Our target is a beta-ketoacyl synthase N-terminal domain-containing protein from Kribbella.

Target sequence: MKTLAEGRWDGGEPPGVPGFVGSAFNPMVVAAAERCLNQVETEALTGIVLVGDGDRVSAEHVEQAVAEGKRIGPLYFFQSVPNSIAGWIAAKWELRGPVVCVTEGGLEEAALLLDDGDAERVLIVEVDADHAFARMVSGDPV

Starting minibinder: MSLEEEVRKMVESGNYEALEELIEKAQKANRKYKVVEIDPEKEIAALKQIRDDEEQDIAIRQIVNYIRSLLGRRQR

Backbone model:
């Protein structure tokens, strides 16, 4: 497995992403991903592996509204699902490979996608409350 | 017709049964890859609560992004 590029978001307020509100999680994923993607030519058969515990701010907003018997803001419900930001990235950069969302083991999942031939490259984005780190990987050269 | 145009037509015509079926089909097609799945009935109930055109447009695009994430180019 070979690293082709890396991108980081090391705290602070990331640029907003249309349709994602009230939480920095999804904007941090995009900020790191963009910095990584800008260093390589687009490969359509690129998979995405998201690693982390998801958008806890949006999920807690939803959980609190349920506990209080209040209406859930519809955008918070949709944006709390990690596939949504992966799909947004895939649409923007025309990435057509598979999407995997896990809490750990991003390199292992990327290796499976590459070894199975399901992806030519994998964008791995690791994210927590304050930081995001993106890495573009491919299989070893022959 | 693009996936976005198809979903938008379903929402704009109130054909939520077709949208629910589309989401369920996409989730079933993705048997190999680990993802967080939604409950389509709950997602559609939330979509129906939206009154603002801009919020509806955003929600449609997020649903499309979710479905796209499940369908990727996994077949040969």

All structures here are predicted, and effects on binding are judged from those models rather than measured.

We begin with V36F and N65F in the binder, where V36 touches the target's P82 and N65 its G87. The predicted effect on binding is essentially nil. F36 adds the target's V81 and N83, and F65 adds F20, S84 and W88, yet the extra contact brings no clear gain. The starting design remains our baseline.

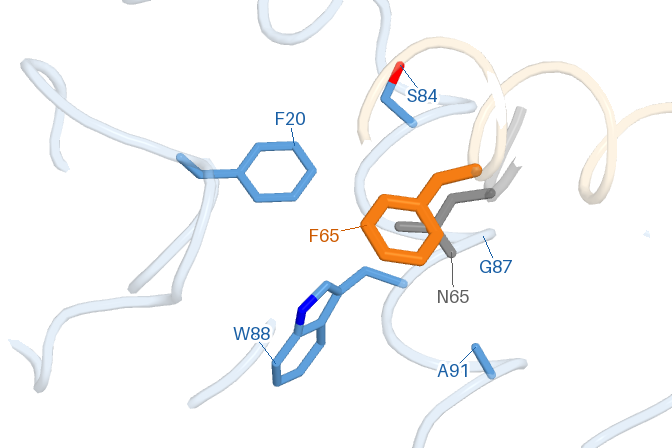
N65F near F20, S84, G87 and W88, with the old side chain gray, the new one orange and target residues blue. The close-ups each come from a single predicted structure, whose polar contacts are dashed; the text counts only contacts that most of the models share.

Next come E43A, against the target's F77 and F78, and R73P, whose arginine shares a backbone hydrogen bond with its R96. Together they render the binder more potent in the prediction, giving a new baseline. A43 keeps both phenylalanines, and P73 meets the target's P98. Removing a charge beside aromatic rings may help, though either replacement could be responsible.

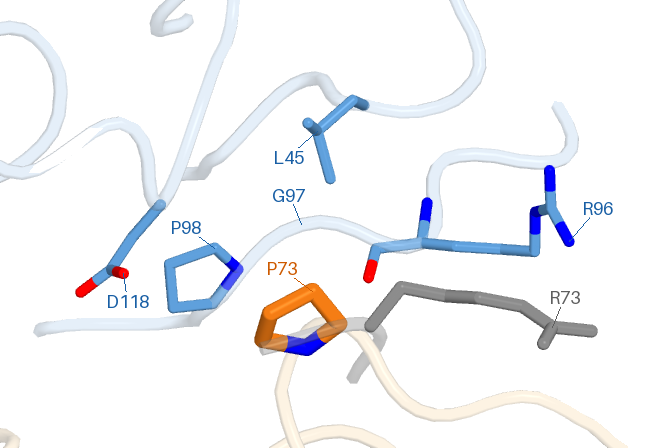
R73P near the target's R96, G97 and P98.

Now take K32W and E41D. K32 forms salt bridges with the target's D116 and D118, while E41 has no lasting contact. The substitutions sharply reduce predicted affinity, and the binder can no longer be placed reliably. Perhaps a bulky, uncharged ring suits that acidic patch poorly, but we have no trustworthy contacts to check.

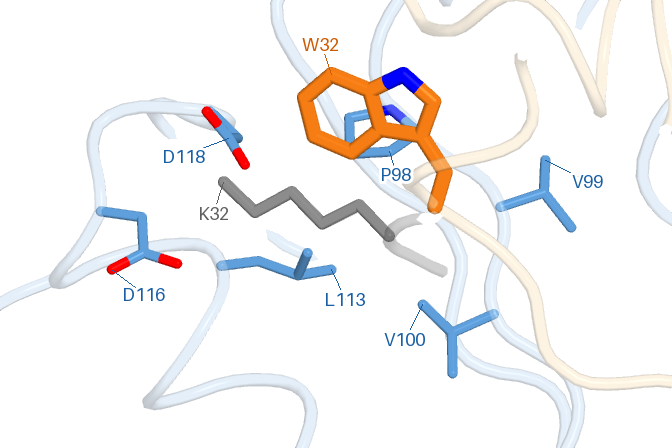
K32W, laid onto the baseline's pose, near the target's L113, D116 and D118.

The following mutant combines K34N, V36F and I50A. K34 contacts the target's C101, V102 and E109, V36 its P82, and I50 its P74. The predicted effect is favorable, and we keep all three. N34 gives up a salt bridge but still hydrogen-bonds to the target's C101 backbone, A50 only grazes the surface, and F36 spreads across D53, P82 and C101 to T103. That broader seat may explain the gain. The binder's K32 loses its salt bridges, so those appear dispensable.

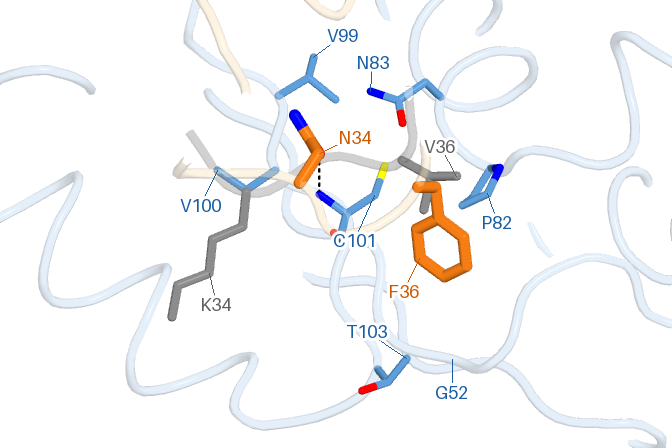
V36F and K34N near the target's P82, N83, C101 and T103.

Consider A50G and N65T. A50 brushes the target's R71 and P74, and N65 now touches its G87 and W88. These render the binder far less potent in the model. T65 loses W88, and the binder's A46 leaves the target's I72 and P74. Glycine may loosen its loop, while threonine, branched near the backbone, may suit its helix poorly.

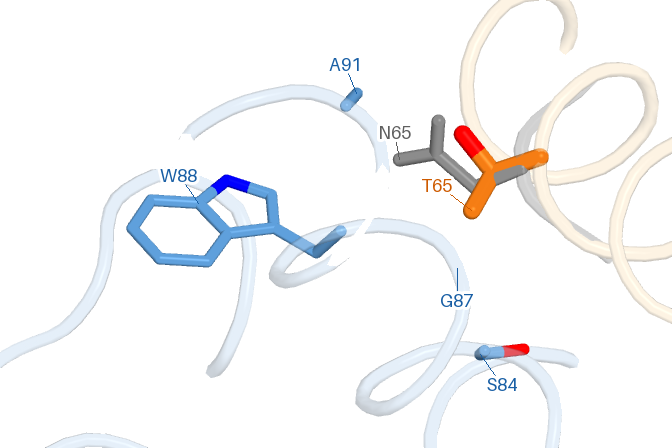
N65T near the target's G87 and W88.

Then we have I63A, against the target's F78, with N65F, against its G87 and W88. The substitutions enhance predicted affinity and join the baseline. A63 retains F78, while F65 covers the target's S84, G87, W88 and A91. A ring plausibly fits over a helix where glycine leaves room, but our first mutant also had F65, so its benefit may depend on the surrounding replacements.

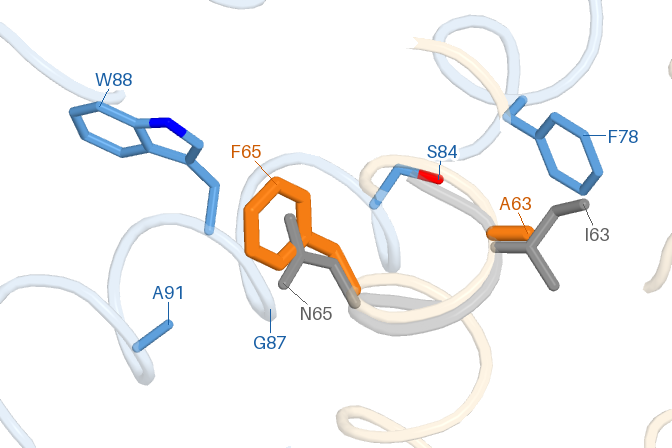
N65F and I63A near the target's F78, G87, W88 and A91.

We turn to A43S and Q49N. A43 rests on the target's F77 and F78, and Q49 hydrogen-bonds to its R71 and I72. No real effect is predicted, so the baseline stands. Both new residues keep those partners, which probably explains the tolerance.

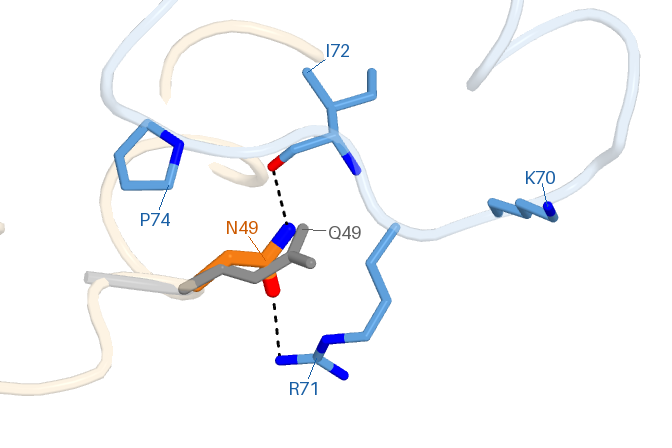
Q49N near the target's R71 and I72.

Next are Y33I and S69E. Y33 touches the target's V100, while S69 touches its V99 and hydrogen-bonds to N83. The pair makes the binder much less potent, by prediction. I33 shifts to the target's V102, and E69 trades N83 for G87. A longer, charged side chain may fit badly in this largely nonpolar spot.

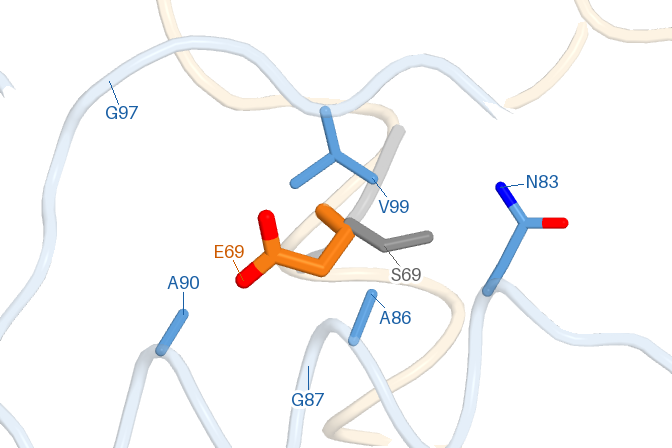
S69E near the target's N83, G87 and V99.

In D39N with A59R, the aspartate skims the target's F77 and the alanine sits on its P74. The substitutions greatly reduce expected affinity. N39 changes little, but R59, despite a hydrogen bond to the P74 backbone, brings positive charge near the target's R71. Repulsion and crowding are likely causes, as the binder's A46 also loses contacts there.

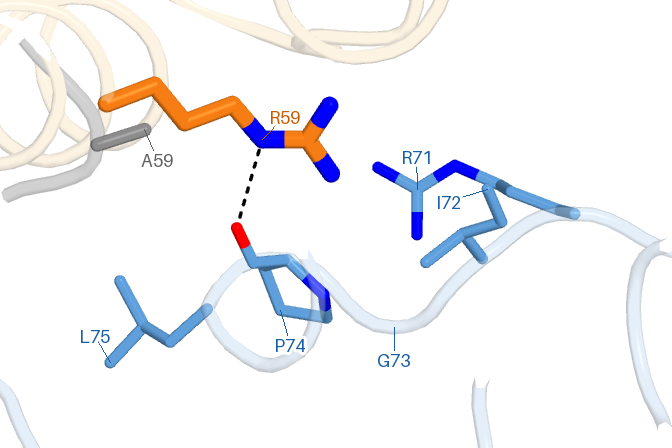
A59R near the target's R71 and P74.

Now for F36L and R51D. F36 spans the target's D53, V81, P82 and C101 to T103, and R51 lies against its similarly charged R71. The predicted result is unfavorable. D51 gains a salt bridge with R71, but L36 makes no lasting contact. Losing the ring seems to outweigh the better charge pairing.

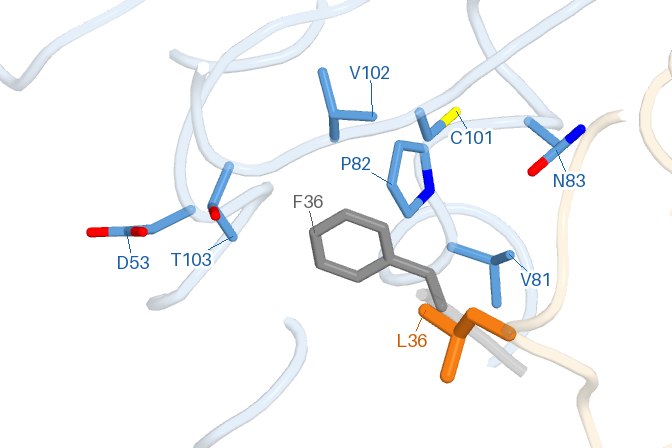
F36L near the target's V81, P82 and C101.

F36E replaces that same ring, alongside S69H, where serine meets the target's N83 and V99. These leave the binder far less potent in the prediction. H69 keeps both partners, including the hydrogen bond, whereas E36 merely brushes the target's V81 to N83. The missing ring is again the likelier cause, perhaps worsened by an acid near the target's D53.

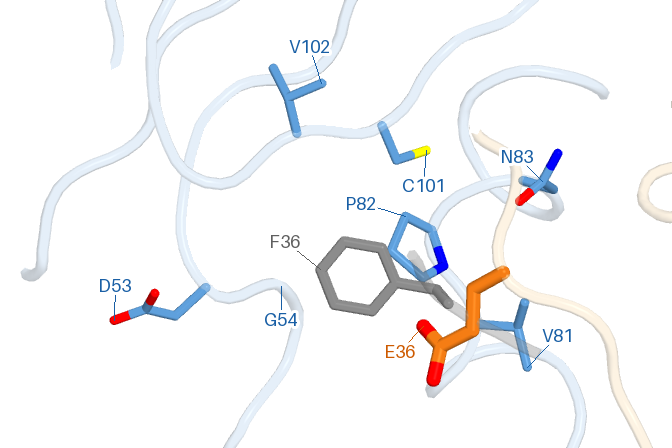
F36E near the target's D53, V81, P82 and N83.

What about A50V, at the edge of the target's R71 and P74, with S69A, at its N83 and V99? The substitutions are about neutral for predicted affinity, and neither is kept. V50 settles on P74, and A69 keeps both neighbors without the hydrogen bond. Small size may matter more at binder position 69 than that bond does.

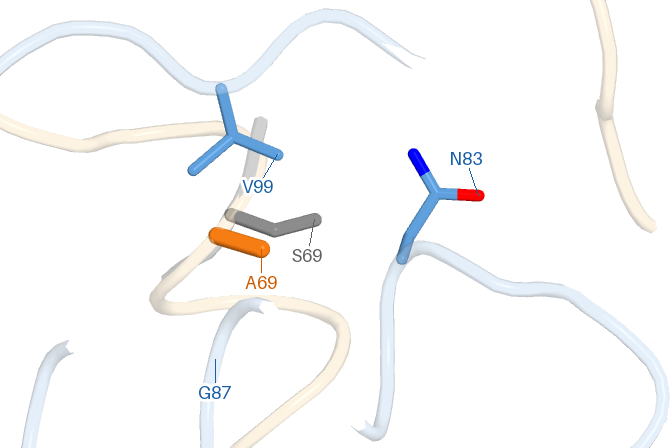
S69A near the target's N83 and V99.

We move to V35E and I58T. V35 lightly touches the target's C101 and V102, and I58 contacts its G19 and L75. The prediction is favorable, and this becomes the baseline. T58 keeps the same partners, while E35 lies along V102 and hydrogen-bonds to the backbone and side chain of the target's T103. Those bonds, impossible for a valine side chain, may secure the binder's loop.

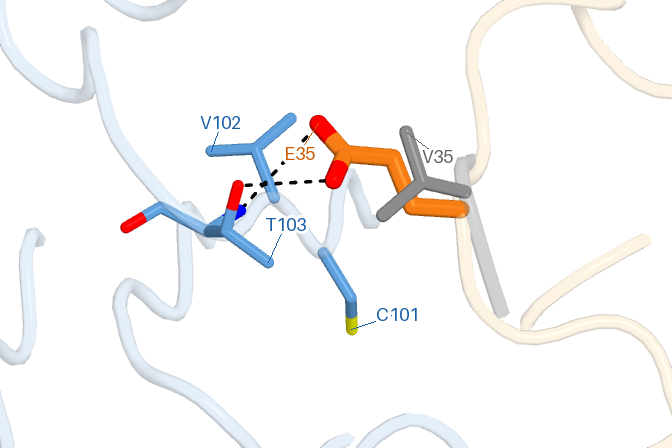
V35E near the target's V102 and T103.

Next, Y33P and Y66F. Y33 by now has no consistent partner, and Y66 rests on the target's V81 and N83. The replacements render the binder more potent in the model, and both carry forward. F66 keeps its contacts. P33 meets the target's V100 and E109 and forms a backbone hydrogen bond with C101, while the binder's K32 gains P98, V100 and L113. Proline may stiffen the loop in a shape matching this strand.

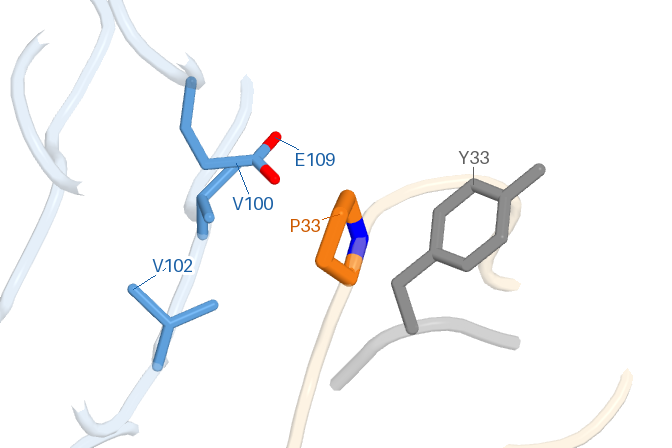
Y33P near the target's V100, V102 and E109.

Take F36I and Q49L. F36 is seated among the target's D53, G54, V81, P82 and C101 to T103, and Q49 bonds to its R71 and I72. The substitutions steeply reduce predicted affinity. I36 only grazes V81, L49 loses the I72 hydrogen bond, and the binder's P33 lets go of the strand. As with leucine, an aliphatic side chain seems unable to stand in for the ring.

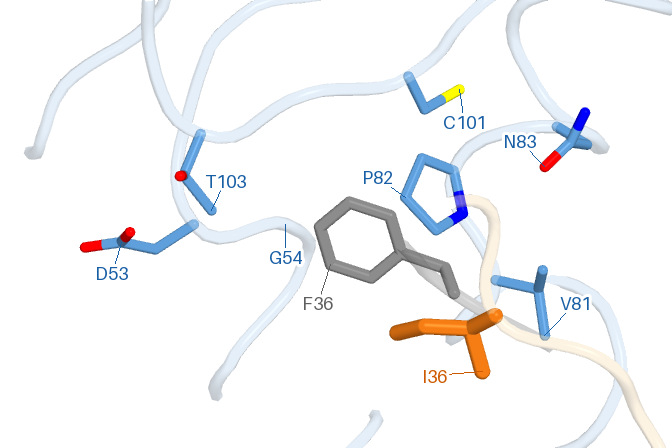
F36I near the target's V81, P82 and C101.

F36Y alters that well-seated ring, together with R74E, whose arginine has no regular target contact. The predicted effect is negligible, and the baseline stays. E74 remains unengaged, while Y36 keeps most of the seat and hydrogen-bonds to the target's G52 and G54 backbone. This supports the idea that an aromatic ring is what counts.

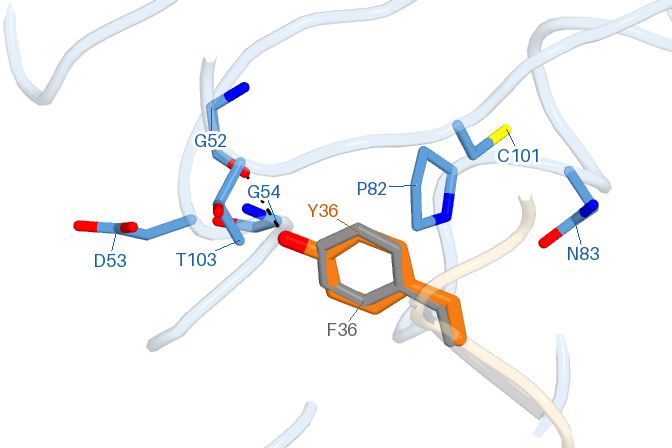
F36Y near the target's G52, G54 and P82.

Now consider L47R and E55Q. L47 touches the target's F78, while E55 touches its P74 and L75 and forms a salt bridge with R71. The pair is predicted to render the binder far less potent. R47 still reaches F78, but Q55 retains only L75, and the binder's Q49 and R51 lose contacts with R71. The lost salt bridge and a new charge beside a hydrophobic ring could both contribute.

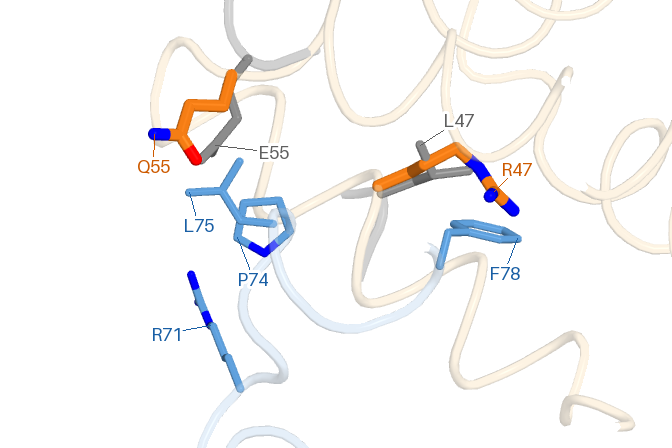
E55Q and L47R near the target's R71, P74, L75 and F78.

The best design overall is the baseline reached with Y33P and Y66F, which also carries K34N, V35E, V36F, E43A, I50A, I58T, I63A, N65F and R73P. Its interface is modelled with confidence, and it is predicted to bind far better than the starting design.

Its sequence: MSLEEEVRKMVESGNYEALEELIEKAQKANRKPNEFEIDPEKAIAALKQARDDEEQDTAIRQAVFFIRSLLGPRQR

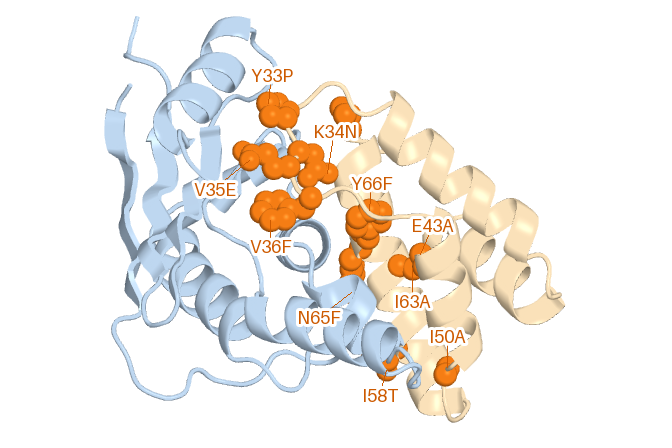
The final complex, with the target pale blue, the binder pale orange and side chains that differ from the start as orange spheres.

So what does this target want? Remembering that replacements were always tried in groups, the predictions most consistently favor phenylalanine or tyrosine at binder position 36, between the target's D53, P82 and C101. Nearby, they favor proline at 33 and a hydrogen-bonding glutamate at 35, following the target's strand from V100 to T103.

On the binder's helices, they favor small residues at 43, 59 and 63 and leucine at 47, facing the target's P74, F77 and F78. Phenylalanine at 65 covers the target's G87 and W88, serine or alanine at 69 fits by N83 and V99, and glutamate at 55 pairs with R71.

The models argue most clearly against aliphatic or acidic side chains at binder position 36. More tentatively, they discourage arginine at 47 or 59, larger residues at 69, tryptophan at 32, glycine at 50 and threonine at 65.